The target was a phage transcriptional activator of the RinA family from Garciella nitratireducens; the sequence used may be only one domain of it.

Target sequence: MNNMYKKTIRLLGDYNAMKAHIQKLKRDIENIDYIGVSASSTEDTVSKTNKFYSAVENEVVDREKFVENTTKEIKRLELEVKNIDEAYKILSDKEKKVIKLKYFETNNNEWFKIAWKVGYSEQHCRRIRNHAVKKMEKVIFGK

The site lay mostly on helices. Ile29, Ile32, Phe66, Val67 and Ile74 offered greasy surface, as did Phe52 on a strand. Charged residues were mixed among them: Asp28, Glu30, Asp33, Glu43, Asp44, Glu64 and Glu68 were acidic, while Lys26, Arg63, Lys72 and Lys75 were basic.

The binder was an antibody Fv, with a heavy chain (HC) and a light chain (LC), each numbered sequentially from its first residue.

Starting design: VH: QVQLVQSGAEVKKPGASVKVSCETSGYTLRNFLISWVRQAPGHGLEWMGWINFKSGTTNYAQKLQGRVTMTTDTSTSTAYMELRSLRSDDTAVYYCARNNIITGTMKYWGQGTLVTVSS VL: DIQMTQSPSSVSASVGDRVTITCRASQGVGYFLAWFQHKPGKAPKLLIYAAALLHSGVPSRFSGSGSGTDFTLTISSLQPEDFATYYCQQNRQLPLTFGQGTRLEIK

Backbone model:
């Protein structure tokens, strides 16, 4: 069992957490209200606009760093989720159902429940999952 | 849901003043920034300034400095923009919008108020 | 003040076309760039914030890219409701400034 197969399993297990984290990061950036943003300064007679942002440079610098880092992390997570979604699309119908029930639904990852829903033995469902993960590994990590 | 509801259209003569209101409602936090943006016929959007709703701290576009006053009344959850010494080129639709302080984006907008300045 | 220059000023296109609008800042604005859609008689509508983040409820055919001084709004397959004027806006520093707008018309 290779390192990329195990990494694929880990990514599938993290799928819902990554989607939830994206939404949390978006809420952080979209819904934060800040009371103390920028008072004008009378010290810079050359350009009030430039001195205004200079008097708030720590806030502007901190704001700029926060927005940049948060945007980059959102885009990184979105790419990982997209790669999983695209790999999922190439699966057979029975493979899709097993993967969805095991990894994408929030409260139904026991093999006996999955087996009951799809009409196969637990062992057969595990074989289907293993084959699906190998296919997905090639899409996500293959060259 | 955040809503911004503005006062109705106004017709003014040159030299007069106008005061446009912007009432916030819904699930709005009590402290936020309100921007005022206008659009003259055939022109683009122009930022006029903003006000910190709770503290009353303002920043005006330099072009309008001395002619504009922005205020708030926290008891009625209403922001106001007054523009004085009106000229015909102040004819525009005036919008209020709530700024996200971190990104600076205007996520929520009022419906707009037409102000016509004519002889 | 940071001047925002959009290109083109207007574009004529058909439903299903891919349209690209560019926005250039006179000095660096980092990721502090928003895109708005504006239709006559309606308030402007936020499409993209932080240069590349799609606002909630905006169709995925809209995308934004760029940082610093050069930014792009792309509509991958035009729909009838997309005919409007589009504005970029920098929000890194005061005064907040808009591009002059790009009018997107049906061909």
């Amino acid at each position: 069992m290779n390192n990329m197969y195990k990494k694929t399993i880990r990514l599938l297990g993290d799928y819902n957490a990554m989607k939830a984290h994206i939404q949390k990061l978006k809420r952080d950036i979209e819904n934060i209200d800040y009371i103390g943003v920028s008072a004008s300064s009378t010290e810079d007679t050359v350009s009030k606009t430039n001195k205004f942002y200079s008097a708030v440079e720590n806030e502007v610098v901190d704001r700029e760093k926060f927005v940049e880092n948060t945007t980059k992390e959102i885009k990184r997570l979105e790419l990982e989720v997209k790669n999983i979604d695209e790999a999922y699309k190439i699966l057979s119908d029975k493979e899709k159902k097993v993967i969805k029930l095991k990894y994408f639904e929030t409260n139904n990852n026991e093999w006996f429940k999955i087996a009951w829903k799809v009409g196969y033995s637990e062992q057969h469902c595990r074989r289907i999952r293993n084959h699906a993960v190998k296919k997905m590994e090639k899409v996500i990590f293959g060259k | 849901q955040v809503q911004l509801v503005q006062s109705g259209a106004e017709v003014k003569k040159p030299g007069a003043s106008v005061k446009v209101s912007c009432e916030t409602s819904g699930y709005t936090l009590r402290n936020f920034l309100i921007s005022w943006v206008r659009q003259a016929p055939g022109h683009g959007l122009e930022w006029m300034g903003w006000i910190n709703f709770k503290s009353g701290t303002t920043n005006y576009a330099q072009k309008l400095q001395g002619r504009v006053t922005m205020t708030t009344d926290t008891s009625t959850s209403t922001a106001y923009m007054e523009l004085r010494s009106l000229r015909s080129d102040d004819t525009a639709v005036y919008y209020c919008a709530r700024n996200n302080i971190i990104t600076g984006t205007m996520k929520y907008w009022g419906q707009g108020t037409l102000v016509t300045v004519s002889s | 003040d940071i001047q925002m220059t959009q290109s083109p000023s207007s574009v004529s296109a058909s439903v299903g076309d891919r349209v690209t609008i560019t926005c250039r800042a006179s000095q660096g604005v980092g990721y502090f760039l928003a895109w708005f859609q504006h239709k006559p008689g309606k308030a402007p509508k936020l499409l993209i914030y932080a240069a590349a983040l799609l606002h909630s409820g905006v169709p995925s055919r809209f995308s934004g890219s760029g940082s610093g001084t050069d930014f792009t709004l792309t509509i991958s397959s035009l729909q009838p409701e997309d005919f409007a004027t589009y504005y970029c806006q920098q929000n890194r520093q005061l005064p907040l400034t808009f591009g002059q707008g790009t009018r997107l018309e049906i061909k």

In the starting model, the third heavy-chain loop (CDR-H3) lay along the target's first site helix. HC Ile102 packed on target Ile32 and Phe66, HC Arg98 formed a salt bridge with Asp33, and HC Lys107 formed one with Glu30. On the light chain, Tyr31 and Phe32 covered the helix running from Arg63 to Thr71, and Arg92 formed a salt bridge with Glu64.

Both the structures and the outcomes below were computed, not measured in a laboratory. Each step was compared with the template, meaning the best design up to that point.

Step 1: LC Tyr31→Phe

The edit LC Tyr31→Phe scored below the template in the calculation. Tyr31, in CDR-L1, had packed on target Glu68 and Thr71. Phe keeps the aromatic ring and lacks only the hydroxyl, so losing that polar group was the likely source of the drop. The variant's pose was too uncertain to show how, and the template kept Tyr31.

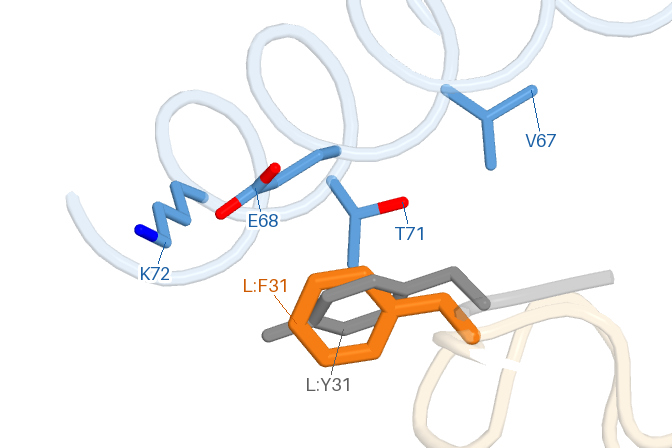
LC Tyr31→Phe beside target Val67, Glu68, Thr71 and Lys72, with the old side chain in gray, the new one in orange and the target in blue. The close-ups each come from a single predicted structure, whose polar contacts are dashed; the text counts only contacts that most of the models share.

Step 2: HC Thr57→Ser

With HC Thr57→Ser, the modelled interaction got stronger, and the edit was carried forward. Residue 57 sits in CDR-H2, where Thr had no steady contact with the target. Ser came only lightly against target Thr42 and Asp44. Ser is smaller and still has a hydroxyl, but contacts this slight did not really explain the gain.

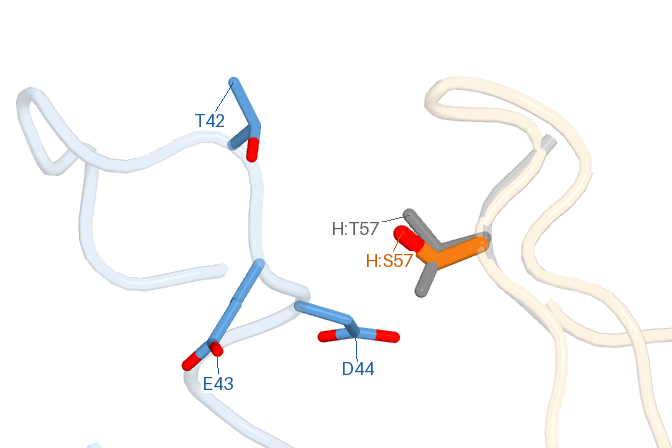
HC Thr57→Ser near target Thr42, Glu43 and Asp44, with the old binder laid onto the new pose.

Step 3: LC Tyr31→Ser

The calculation strongly disfavored LC Tyr31→Ser. The template's Tyr31 still packed on target Glu68 and Thr71, and Ser is too small to cover the same surface. Loss of the aromatic ring probably accounted for much of the large predicted loss, although the variant gave no dependable pose to confirm it. Tyr31 stayed.

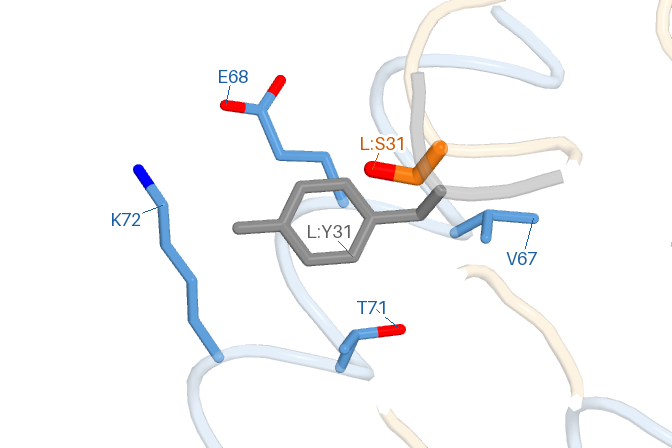
LC Tyr31→Ser beside target Val67, Glu68, Thr71 and Lys72.

Step 4: HC Asn100→Tyr / LC Phe32→Met / LC Tyr49→His

The combination HC Asn100→Tyr / LC Phe32→Met / LC Tyr49→His was expected to be a weaker binder than the template. In CDR-H3, the Asn100 side chain had hydrogen-bonded to the backbone of target Ile29 and Glu30. LC Phe32 had packed on Arg63, Glu64 and Val67, while LC Tyr49, a framework residue, had packed on Ile29 and Glu30 and hydrogen-bonded to Glu30. All three edits replaced residues in contact with the target, so the loss could not be assigned to any one of them, and the new contacts could not be read with confidence. None was kept.

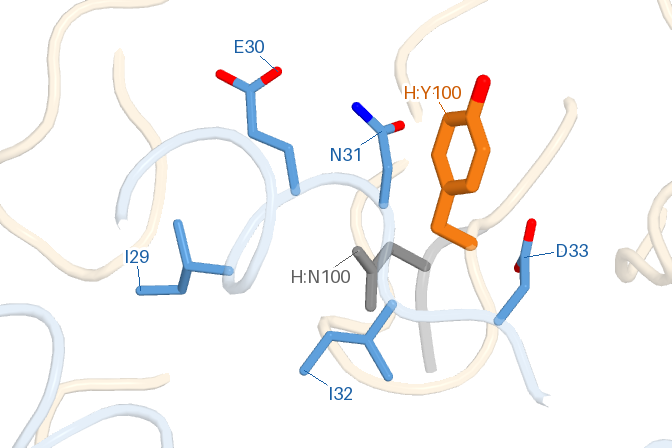
HC Asn100→Tyr near target Ile29, Glu30, Asn31, Ile32 and Asp33.

Step 5: HC Phe32→Lys / HC Arg98→Asn / LC Leu53→Gly

Together, HC Phe32→Lys / HC Arg98→Asn / LC Leu53→Gly brought a large predicted loss. HC Phe32, in CDR-H1, had made no steady contact. HC Arg98, in CDR-H3, had formed the salt bridge with target Asp33, which neutral Asn cannot form. LC Leu53, in CDR-L2, had packed on Ile29, Thr71 and Ile74, and Gly has no side chain to replace it. Losing charge pairing and greasy cover probably both hurt, but their shares were not separated. The template was unchanged.

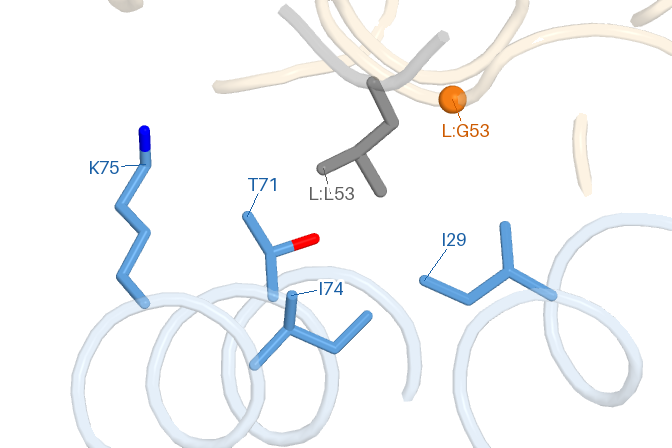
LC Leu53→Gly near target Ile29, Thr71, Ile74 and Lys75.

Step 6: HC Gly104→Tyr

HC Gly104→Tyr scored above the template and became part of it. Gly104, in CDR-H3, had only grazed target Arg63, whereas Tyr packed on both Val46 and Arg63. The likely reason is size: a broad aromatic side chain now filled a place where there had been none. Elsewhere, HC Asn31 and Leu33 packed on target Glu43, and the backbone of HC Phe32 hydrogen-bonded to the same residue.

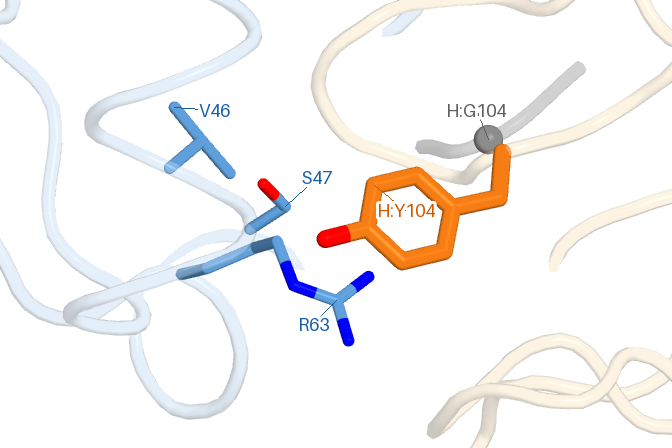
HC Gly104→Tyr near target Val46, Ser47 and Arg63.

Step 7: HC Asn100→Asp / LC Tyr31→Phe / LC Phe32→Leu

The trio HC Asn100→Asp / LC Tyr31→Phe / LC Phe32→Leu was favored by the calculation, and all three edits were carried forward. HC Asp100 packed on target Glu30 but lost the hydrogen bonds Asn had made to the backbone of Ile29 and Glu30. On the light chain, Phe31 still packed on Glu68, Thr71 and Lys72, and Leu32 still packed on Arg63, Glu64 and Val67. New backbone hydrogen bonds ran from LC Gly30 to Glu64 and from LC Ala52 to Lys75, while the heavy chain lost contacts with Glu43. The gain belonged to the set. Phe31 had scored worse alone in the starting design, so its effect may depend on its surroundings.

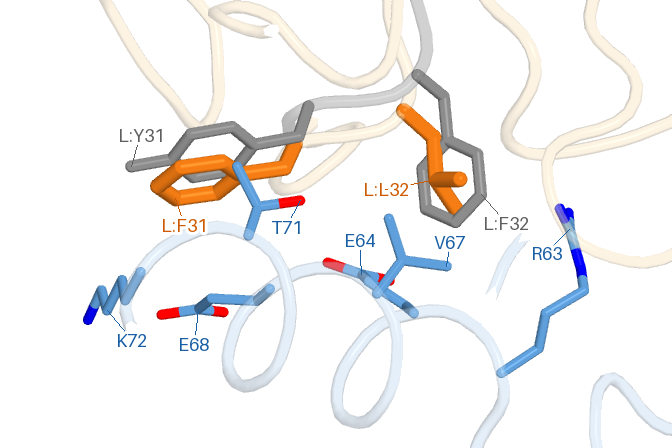
LC Tyr31→Phe / LC Phe32→Leu near target Arg63, Glu64, Val67, Glu68, Thr71 and Lys72.

Step 8: HC Thr105→Ser

HC Thr105→Ser left the predicted strength essentially level. Neither Thr nor Ser at this CDR-H3 position made steady contact with the target, which fits the flat result. HC Ile102 picked up packing on target Ile35, with no visible benefit. The template kept Thr105.

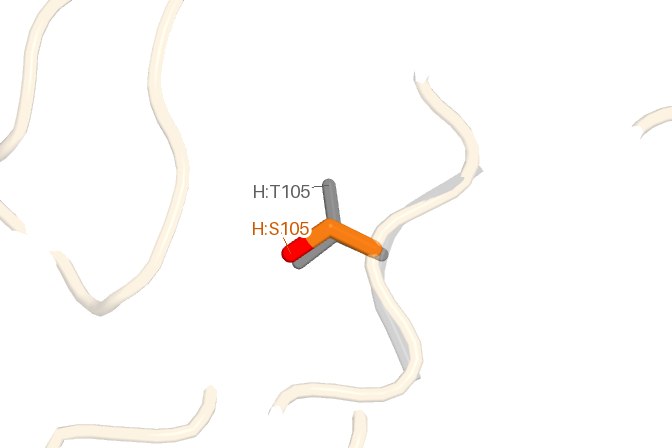
HC Thr105→Ser, with no target residue close enough to be drawn.

Step 9: HC Asn59→Asp / HC Tyr104→Ala / LC Leu32→Phe

HC Asn59→Asp / HC Tyr104→Ala / LC Leu32→Phe was expected to be a much weaker binder. In CDR-H2, Asp59 gained hydrogen bonds to target Ser54 and to the backbone of Ala55. Ala104 only brushed Arg63, where Tyr104 had packed on it, and LC Phe32 touched the same residues as Leu32. The whole pose also shifted, and the backbone hydrogen bonds from LC Gly30 and Ala52 disappeared. The smaller side chain at HC 104 may have contributed, but the edits were not tested apart. All three were dropped.

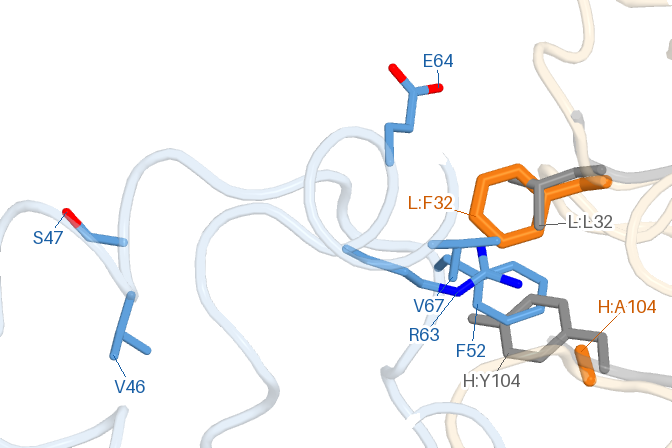
LC Leu32→Phe / HC Tyr104→Ala near target Val46, Ser47, Phe52, Arg63, Glu64 and Val67.

Step 10: HC Arg30→Leu / HC Lys54→Arg / LC Asn91→Leu

For HC Arg30→Leu / HC Lys54→Arg / LC Asn91→Leu, the calculation showed no real difference from the template. HC Arg30, in CDR-H1, had packed on target Asn31 and Tyr34, and Leu gave that up. HC residue 54 made no steady contact before or after. In CDR-L3, LC residue 91 kept its hydrogen bond to Arg63, as might be expected of a bond made by the backbone. Small effects could have cancelled within the set, and none of the edits was adopted.

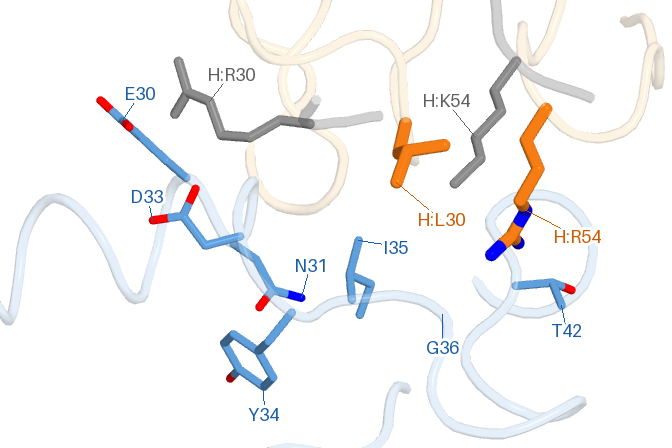
HC Arg30→Leu / HC Lys54→Arg near target Glu30, Asn31, Asp33, Tyr34, Ile35, Gly36 and Thr42.

Step 11: HC Asp100→Asn

HC Asp100→Asn, which restored the original residue, scored level with the template. The Asn side chain recovered a hydrogen bond to the backbone of target Glu30 and still packed on that residue. In exchange, HC Lys107 lost its salt bridge with Glu30. These changes plausibly offset each other. The result also suggested that Asp100 was not essential to the earlier gain. Asp100 remained in the template.

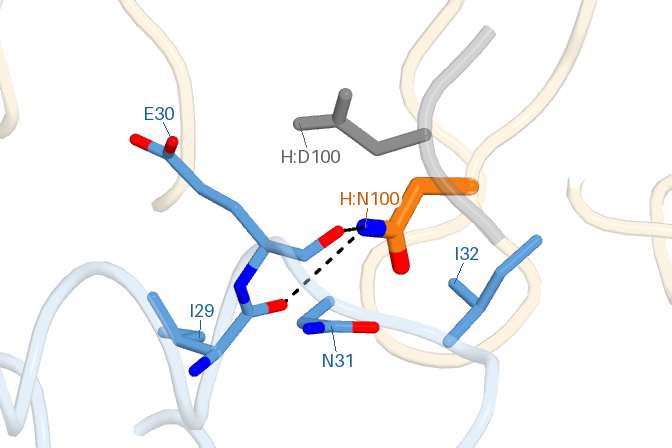
HC Asp100→Asn near target Ile29, Glu30, Asn31 and Ile32.

Step 12: HC Tyr104→Ser / LC Ala52→Tyr / LC Leu94→Gln

With HC Tyr104→Ser / LC Ala52→Tyr / LC Leu94→Gln, the modelled interaction got weaker. HC Ser104 merely skimmed target Arg63, where Tyr had packed. LC Tyr52, in CDR-L2, reached Thr71 as well as Lys75, but the backbone hydrogen bond to Lys75 was gone. LC residue 94 made only slight contact with Ser47 in either form. Reduced cover at HC 104 was a reasonable suspect, though not an isolated one. The template stood.

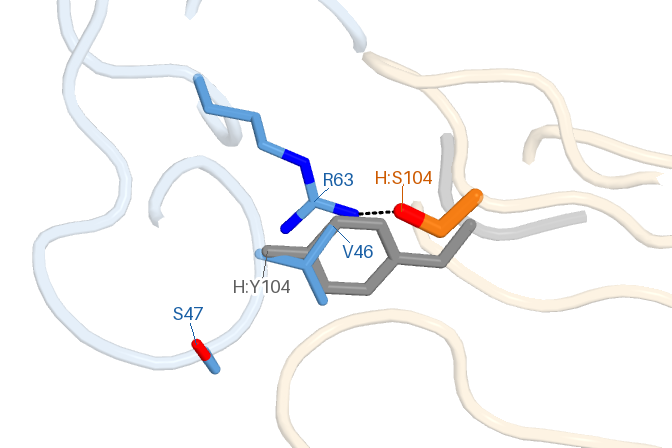
HC Tyr104→Ser near target Val46, Ser47 and Arg63.

Step 13: LC Phe31→Asp

LC Phe31→Asp fell far below the template. Phe31 had packed on target Glu68, Thr71 and Lys72. Asp removed the ring and placed a negative charge near Glu68, which probably repelled it; any attraction to Lys72 evidently did not compensate. The variant's own contacts were too uncertain to interpret, and Phe31 was retained.

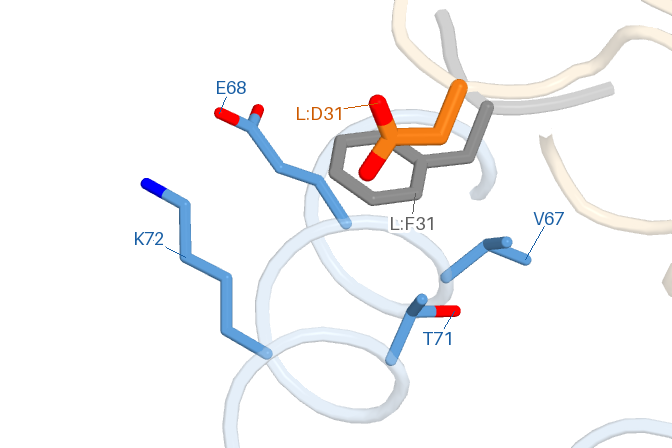
LC Phe31→Asp beside target Val67, Glu68, Thr71 and Lys72.

Step 14: LC Leu32→Arg

A large predicted loss followed LC Leu32→Arg. Leu32 had packed on target Arg63, Glu64 and Val67. Arg brought a positive charge close to Arg63 and gave up a compact greasy side chain, and the nearby Glu64 did not rescue it. That reading is an inference, since the model offered no trustworthy pose for the variant. Leu32 stayed.

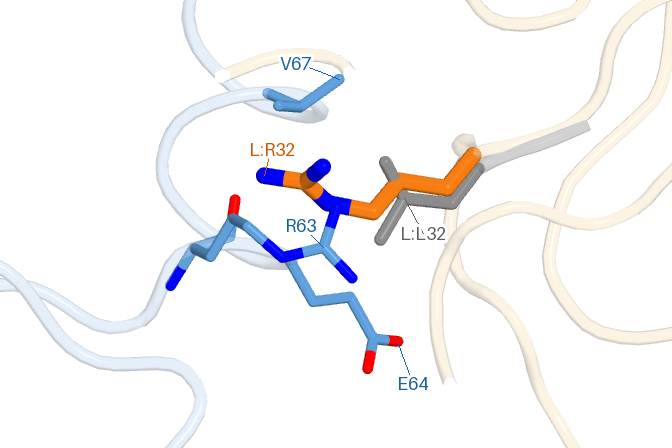
LC Leu32→Arg near target Arg63, Glu64 and Val67, with the variant laid onto the earlier design's pose.

Step 15: HC Ile101→Arg

HC Ile101→Arg came out even with the template. In CDR-H3, Ile101 had shared a backbone-to-backbone hydrogen bond with target Glu30 and packed on Ile32. Arg instead formed a salt bridge with Glu43 and both hydrogen-bonded to and packed on Asn31, while HC Ile102 lost its packing on Ile32. The new charge pairing probably paid for the lost contacts without exceeding them. Ile101 was kept.

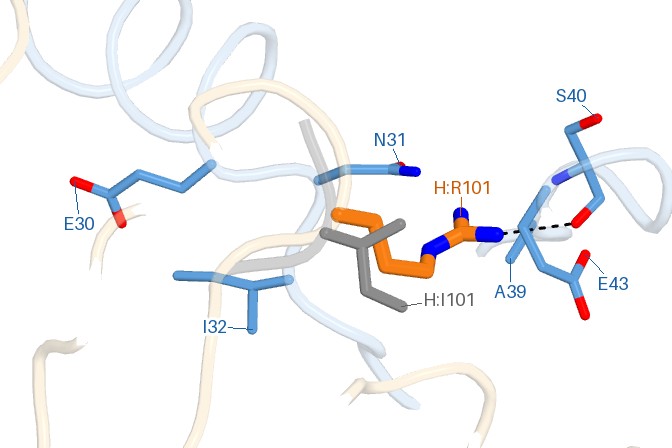
HC Ile101→Arg near target Glu30, Asn31, Ile32, Ala39, Ser40 and Glu43.

Step 16: HC Ile102→Asn / LC Phe31→Glu / LC Tyr49→Glu

The calculation heavily disfavored HC Ile102→Asn / LC Phe31→Glu / LC Tyr49→Glu. HC Ile102 had packed on target Ile29, Asn31, Ile32 and Phe52, a largely greasy setting poorly suited to polar Asn. LC Phe31 had packed beside Glu68, and LC Tyr49 had lightly touched Lys26, Ile29 and Glu30, so both Glu edits put negative charge near target acids. Any of the three could have contributed to the loss, and no reliable pose distinguished them. The template was not altered.

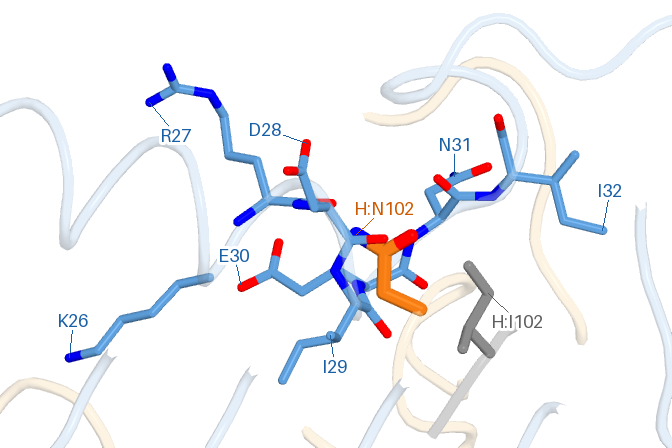
HC Ile102→Asn near target Lys26, Arg27, Asp28, Ile29, Glu30, Asn31 and Ile32, with the variant laid onto the earlier design's pose.

Step 17: HC Asp100→Leu

HC Asp100→Leu matched the template without improving on it. Leu packed on target Glu30, just as Asp had. LC Leu53 gained packing on Ile29 while HC Ile102 lost it, so the contacts were largely exchanged rather than added. Asp100 stayed in place.

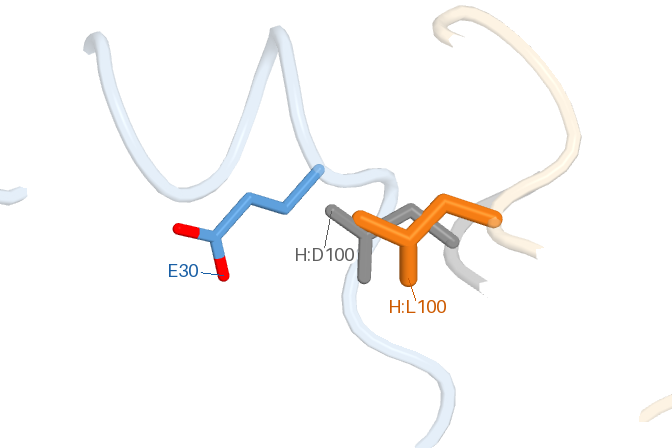
HC Asp100→Leu near target Glu30.

The final design

The best design was therefore the template from step 7, carrying HC Thr57→Ser / HC Asn100→Asp / HC Gly104→Tyr / LC Tyr31→Phe / LC Phe32→Leu. It scored far above the starting design, though confidence in its modelled interface was only moderate.

Final design: VH: QVQLVQSGAEVKKPGASVKVSCETSGYTLRNFLISWVRQAPGHGLEWMGWINFKSGSTNYAQKLQGRVTMTTDTSTSTAYMELRSLRSDDTAVYYCARNDIITYTMKYWGQGTLVTVSS VL: DIQMTQSPSSVSASVGDRVTITCRASQGVGFLLAWFQHKPGKAPKLLIYAAALLHSGVPSRFSGSGSGTDFTLTISSLQPEDFATYYCQQNRQLPLTFGQGTRLEIK

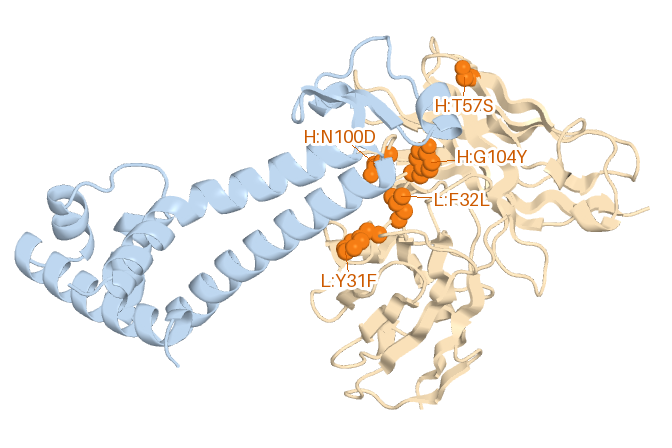
The whole final complex, with the target in pale blue, the binder in pale orange and the side chains that differ from the start as orange spheres.

What this target wants from a binder

The predictions favored a greasy, well-filled center with charges matched around it. At LC 31 they favored an aromatic side chain against target Glu68 and Thr71. Ser and Asp each lost heavily there, and Glu did so in company; the choice between Tyr and Phe seemed to depend on the rest of the design. At LC 32, Leu suited the surface of Arg63, Glu64 and Val67, while Arg was to be avoided. Phe also served there in the starting design, so Leu's advantage over it was not isolated.

At HC 104, Tyr was favored over Gly for its cover of Val46 and Arg63. Ala and Ser appeared only in losing combinations, which agrees with a need for size but does not prove it. HC Ile102 sat among Ile29, Ile32 and Phe52, where a greasy residue looked sensible, although its one replacement was tested alongside others. The same doubt applies to keeping HC Arg98 opposite Asp33 and LC Leu53 against Thr71 and Ile74.

Other positions were more forgiving. HC 100 accepted Asp, Asn or Leu equally, HC 101 took Ile or Arg, and HC 105 took Thr or Ser. Ser at HC 57 was favored over Thr, and in the final model it hydrogen-bonded to Asp44. Above all, the predictions advised against placing acids beside Glu68, adding positive charge beside Arg63, or trimming side chains that cover the helices.